The target was a Fis family transcriptional regulator from Catenovulum, or possibly one domain of it. Its site combined a β-strand with neighbouring helices, and the binder was a 126-residue nanobody.

Target sequence: MNKKQIKKTEKQIIEQLTKVCHLALAQIEGFVWLTHKVNYDQLQSSLIVICVFDTQASASQAQLKQQQITLKDWIVEHLKTVNICLNKPDKQIKLDNEQACEKQHQGNWHARISQL

Starting nanobody: QVQLVESGGGLVQAGGSLRLSCAVSGRTLSNYDNGWFRQAPGKEREFVATINWSDGSTLYADSVKGRFTISRDTAKNMVFLQMNSLKIEDTALYYCAVLEPTKVNVGPIYGFRAYWGQGTQVTVSS

A model of the two together, with the target as the first chain:
């Protein structure tokens, strides 16, 4: 993709994932933030969304309530409105938590997310 | 620690108006959003509106666009929600929130550490 297309696509991703963040903040206890990483040469296969919880316990509770499915569905639905269809959503949408990053990476999210 | 006190809830007839207020105190935050969320009986809590404290940019849920207006008074550390053309479906416990951005060394970040008030009840009657 050229620079102009990349900038437009990045803005669209940010707008849509912001809407997902507001849904998650409202409905999913312990959800704190999300981020994404992407290679615009391979957008549909490389886009990864990481949903971060404050604790391991709240992340586990969200899984017991099947809220990881809810997050996946919101992300897939919102990205689809801007013509972004994830090839493997189950692998491209990940749950994580701040306690795990602190324990395993000393709070360094750059290091943790670079392993993906 | 951040403290949030909502006020202005009450009983109002459908088609009427109500103004909610939220006083924010405690720790000074320079880059955060204020928001309103609501929870009706038997339903999940839902996003209503946010305003960025620094630049005043706003975002609204589709269900309230054109009827609700979020605003702030930076001198008084207050945020407001003007609710017009109220519907029975707007009946809920309304929560004020402070959404503090997480400072991490990664790409774009969407989300915040949220601090919640206790809520103020809005009841819309027919």

All structures and binding effects here were inferred by computation, not measured. Numbering is sequential along each chain and follows no antibody scheme.

At the start, the binder's CDR3 lay along the target strand from Val32 to His36, while its framework rested on target helix residues His22, Leu25, Ala26 and Gln27. Each round mutated the parent sequence, meaning the best design so far.

With Arg113Glu, the first mutation, the binder was predicted to grip the target far worse. The CDR3 arginine had formed a salt bridge with target Glu98, and the mutant could not be placed reliably. Reversing the charge probably turned an attraction into a repulsion.

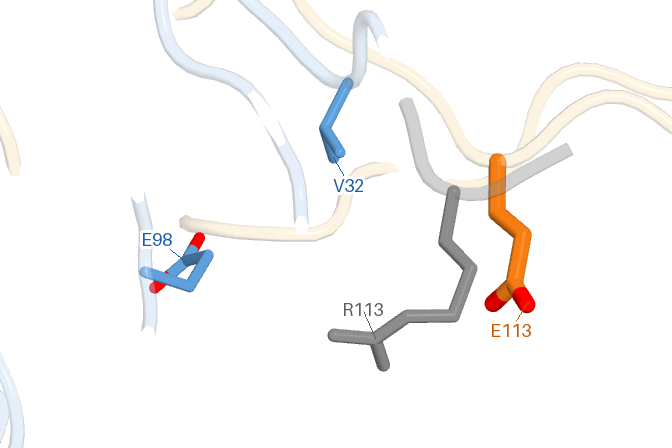
Arg113Glu, with the old side chain in gray, the new one in orange, and target Val32 and Glu98 in blue. Each close-up shows one of several predicted models, with close polar atoms joined by dashes; a bond that most other predictions lack is treated as absent in the text.

If I had to sum up the prediction for Tyr110Asp/Phe112Asp, it would be "much worse". In CDR3, Tyr110 had nestled against target Ile14, Leu17, Cys21, Leu34 and Thr35 and hydrogen-bonded to His36. The backbones of binder residues 110 and 112 had paired with target Leu34 and Val32, respectively. No convincing complex remained. Burying a carboxylate in such greasy surroundings is costly, though the two mutations' effects could not be separated.

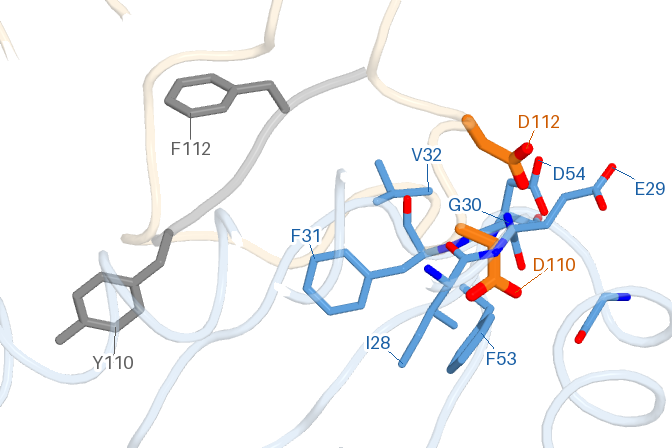
Tyr110Asp/Phe112Asp laid onto the parent's pose, with target residues including Phe31, Val32 and Phe53.

Val106Glu/Pro108Leu, also in CDR3, likely made a poorer binder than the parent sequence. Val106 had leaned on target Trp109 and Ile113, while Pro108 had touched target His36 and made a backbone hydrogen bond to Thr35. The mutant's placement was uncertain. Either charge on a hydrophobic patch or the loss of proline's rigidity could have been responsible.

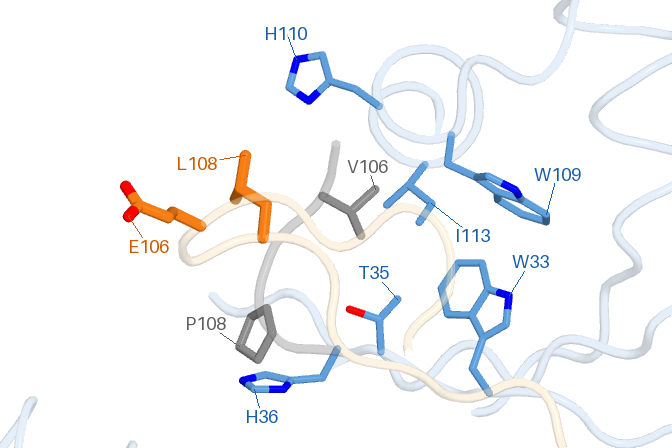
Val106Glu/Pro108Leu laid onto the parent's pose, near target Thr35, His36, Trp109 and Ile113.

Given Leu59Phe, the model expected greatly improved binding. This CDR2 leucine had only grazed target His22, whereas phenylalanine lay against Glu15, Thr18, Lys19 and His22. The broad ring apparently covered helical surface that leucine could not reach. Elsewhere, binder Asp62 gained a salt bridge to target Lys19, and binder Asn105 gained hydrogen bonds to target Asn108 and the Trp109 backbone. This variant became the parent sequence.

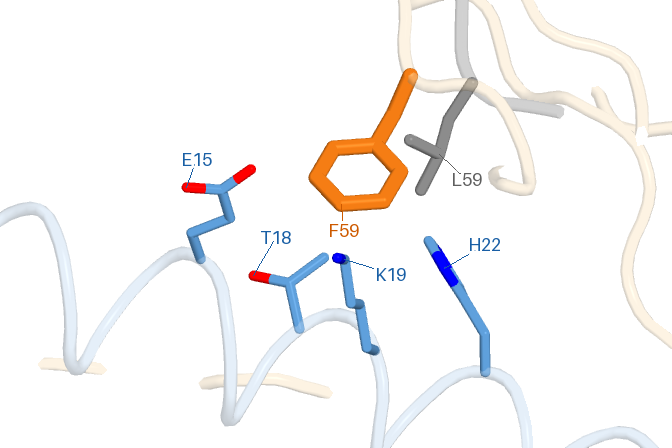
Leu59Phe beside target Glu15, Thr18, Lys19 and His22.

The Gly111Lys change seemed to hurt predicted binding badly. The CDR3 glycine had lightly brushed target Cys21, Val32 and Trp33, and with lysine no dependable arrangement emerged. I suspect there was little room for a side chain, or that the loop needed glycine's backbone freedom.

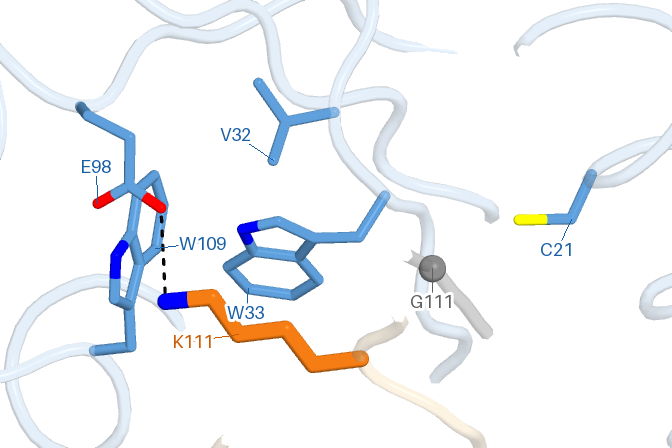
Gly111Lys with target Cys21, Val32, Trp33, Glu98 and Trp109.

With Arg113Pro, the modelled grip was far weaker. In this parent sequence the arginine only skimmed target Glu98, so that contact hardly explained why the mutant found no clear docking position. Proline may have distorted the backbone right beside the strand-pairing segment of CDR3.

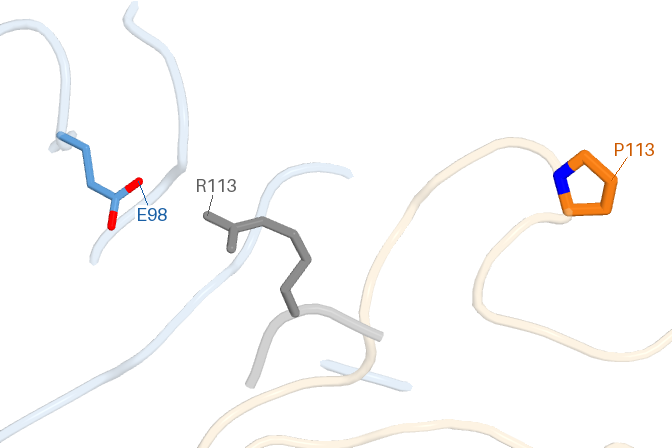
Arg113Pro laid onto the parent's pose, near target Glu98.

In brief, the forecast for Gly111Ile/Arg113Ala was "far worse". The glycine's light contacts with target Cys21, Val32 and Trp33, and the arginine's with Glu98, gave way to a poorly defined complex. Crowding at binder position 111 would fit the lysine result, but the alanine may also have contributed.

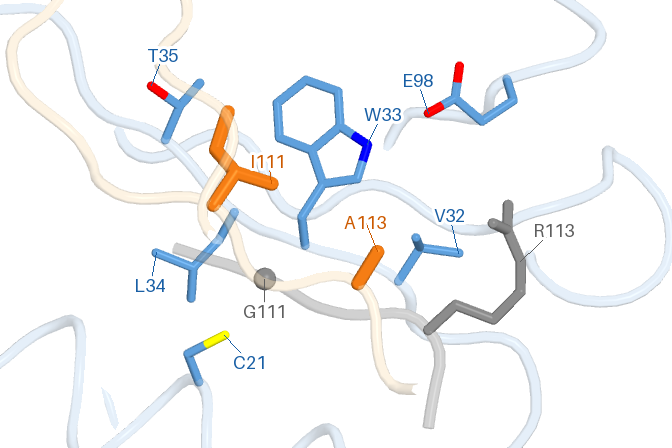
Gly111Ile/Arg113Ala with target Cys21, Val32 to Thr35, and Glu98.

Tyr110Trp gave what was expected to be a much poorer binder than the parent sequence. Tyrosine had fitted between the target's helix, at Ile14, Leu17 and Cys21, and its strand, hydrogen-bonding to Leu34 and His36. The tryptophan variant had no trustworthy placement. Aromatic character alone appeared insufficient, perhaps because indole is bulkier and lacks the hydroxyl.

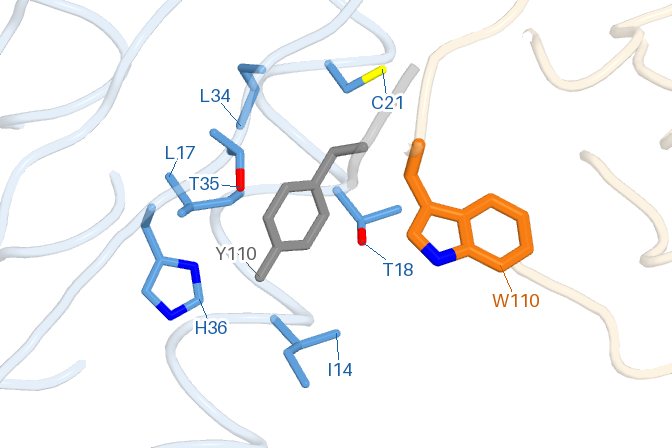
Tyr110Trp laid onto the parent's pose, among target Ile14, Leu17, Cys21, Leu34 and His36.

Given Gly111Trp, the model expected sharply diminished binding. For all its size, tryptophan made only glancing contact with target Trp33 and Leu34. Meanwhile, binder Phe59 lost target Thr18, binder Asp62 lost its salt bridge, and binder Asn105 lost its bond to target Asn108. Such scattered losses suggested that bulk here disturbed the seating of the whole nanobody.

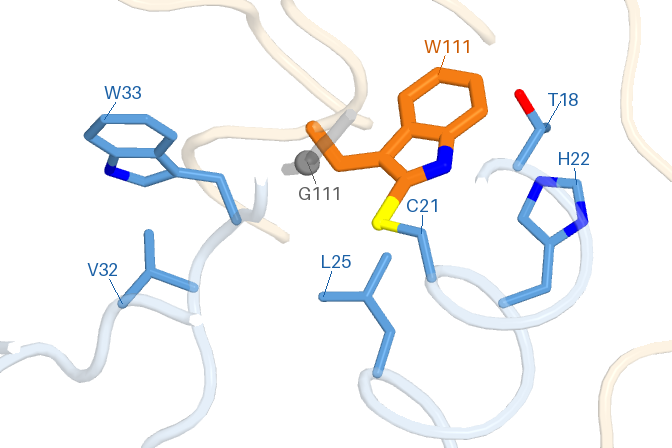
Gly111Trp with target Thr18, Cys21, His22, Leu25, Val32 and Trp33.

The Val104Thr change seemed to do little to computed binding. The CDR3 valine had rested on target Trp33 and Trp109, which the more polar threonine scarcely touched. Binder Leu99 picked up target Leu25 and binder Thr102 gained a hydrogen bond to target Trp33, possibly offsetting the loss. The mutation was not kept.

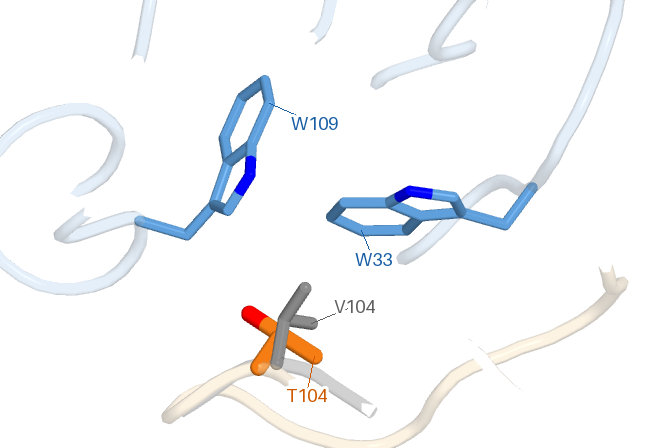
Val104Thr beside target Trp33 and Trp109.

With Asn105Gln, the binder was predicted to hold on far less well. The CDR3 asparagine had hydrogen-bonded to target Asn108 and the backbones of Trp109 and His110, and had lain against His110. Glutamine kept no lasting contact. Binder Pro108, Ile109 and Tyr110 also lost interactions with target Thr35, Trp33 and Leu17, respectively. One extra methylene probably carried the amide out of register with its partners.

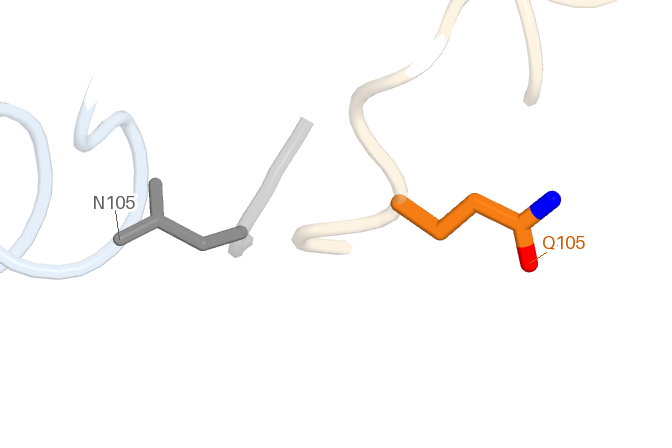
Asn105Gln, with the parent binder laid onto the new pose.

If I had to sum up the prediction for Ile109Val/Phe112Tyr in a word, it would be "better". Binder residue 109 still sat against target Trp33, and residue 112 still paired its backbone with target Val32. These unchanged contacts did not explain the gain, and neither CDR3 mutation could be credited alone. Both joined Leu59Phe in the parent sequence.

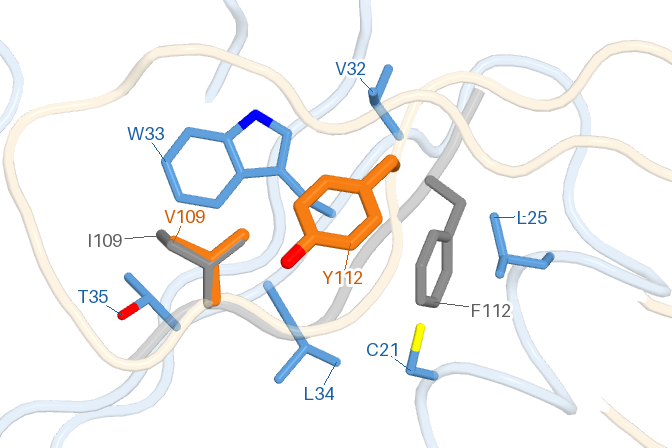
Ile109Val/Phe112Tyr with target Cys21, Leu25 and Val32 to Thr35.

Thr102Arg left predicted binding on a par with the parent sequence. This CDR3 position stayed against target Trp33 and added a salt bridge to Glu98, but binder Asn105 lost its hydrogen bonds to target Asn108, Trp109 and His110. Gain and loss may have cancelled, and threonine stayed.

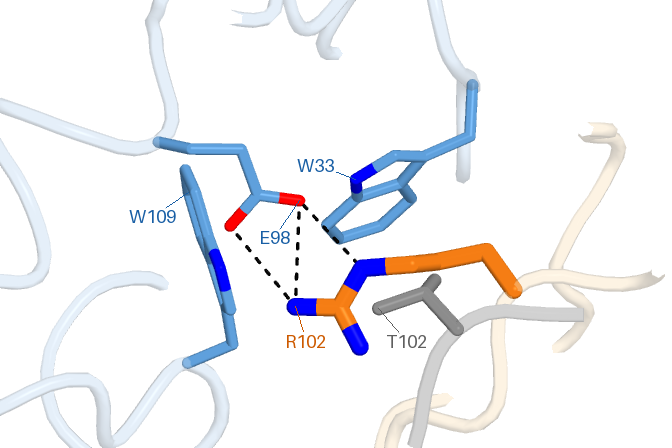
Thr102Arg near target Trp33, Glu98 and Trp109.

Given Asn105Ser, the model expected diminished binding. Serine merely brushed target His110, without asparagine's hydrogen bonds, and binder Val106 lost contact with target Trp33. With a shorter and a longer polar residue both faring worse, the site appeared to need asparagine's particular reach.

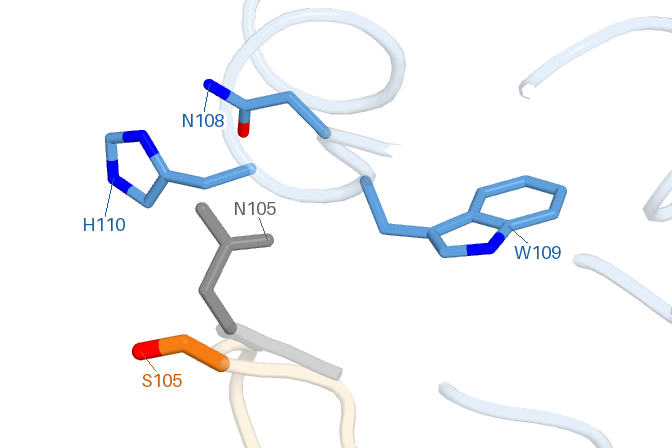
Asn105Ser beside target Asn108, Trp109 and His110.

The Tyr110Lys change seemed to hurt modelled binding severely. Lysine gave up tyrosine's contacts with target Leu17, Thr18, Cys21 and Leu34, lying against Glu10, Ile14 and His36 with backbone hydrogen bonds to Thr35 and His36. The nanobody shifted, its Phe59 losing target Thr18 and its Asn105 losing bonds to target Asn108 and Trp109. A flexible, charged chain presumably could not fill the ring's place.

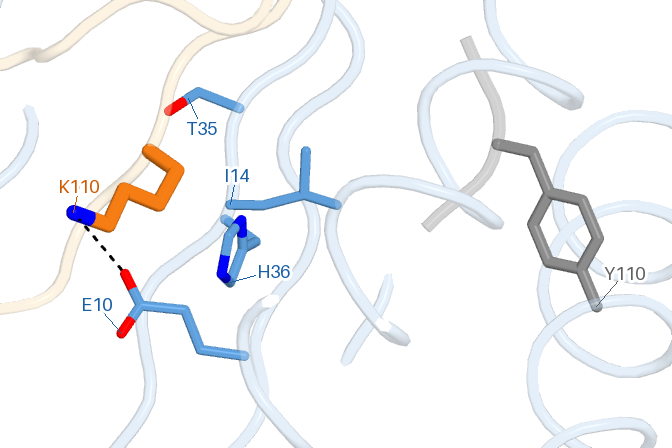
Tyr110Lys, with the parent binder laid onto the new pose, near target Glu10, Ile14, Thr35 and His36.

With Ala114Val, the binder was predicted to grip better. The CDR3 alanine had made no consistent contact, whereas valine just reached target Leu25, and binder Tyr112 now settled against that leucine too. The larger side chain may have helped by supporting a small hydrophobic cluster. This mutation was kept.

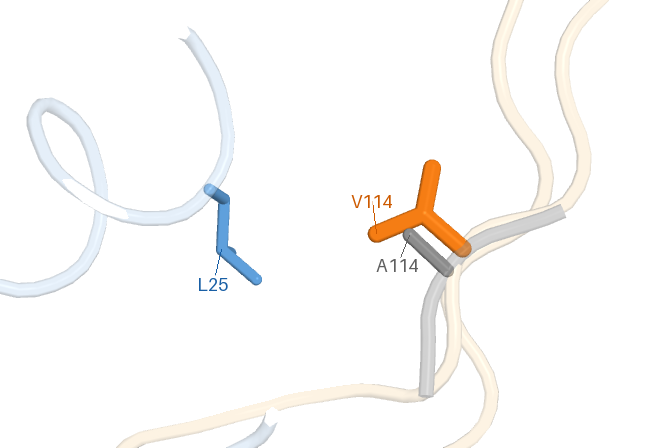
Ala114Val beside target Leu25.

The best design overall carried Leu59Phe/Ile109Val/Phe112Tyr/Ala114Val. It was predicted to bind far better than the starting nanobody, with a confidently modelled interface.

Final nanobody: QVQLVESGGGLVQAGGSLRLSCAVSGRTLSNYDNGWFRQAPGKEREFVATINWSDGSTFYADSVKGRFTISRDTAKNMVFLQMNSLKIEDTALYYCAVLEPTKVNVGPVYGYRVYWGQGTQVTVSS

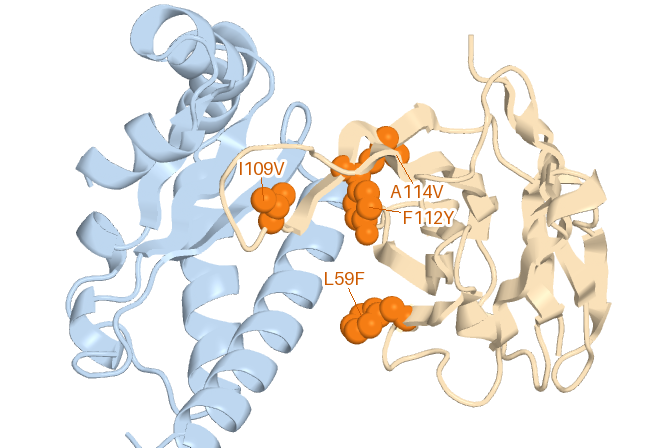
The final complex, with the target in pale blue, the binder in pale orange and the mutated side chains as orange spheres.

Taken together, the predictions favored a CDR3 that paired its backbone with the target strand, with tyrosine at binder position 110 between helix and strand, glycine at 111, and asparagine at 105 bonding to target residues 108 to 110. They favored phenylalanine at binder position 59 along the target helix, accompanied by a salt bridge from binder Asp62 to target Lys19. Binder Val104 and Val106 covered target Trp33 and Trp109, although threonine was tolerated at 104. Binder Val109 and Tyr112 were favored as a pair, as was adding Val114 near target Leu25. The predictions argued against bulk at binder position 111, tryptophan or charge at 110, a longer or shorter side chain at 105, glutamate or proline at 113, and the combination of Glu106 with Leu108.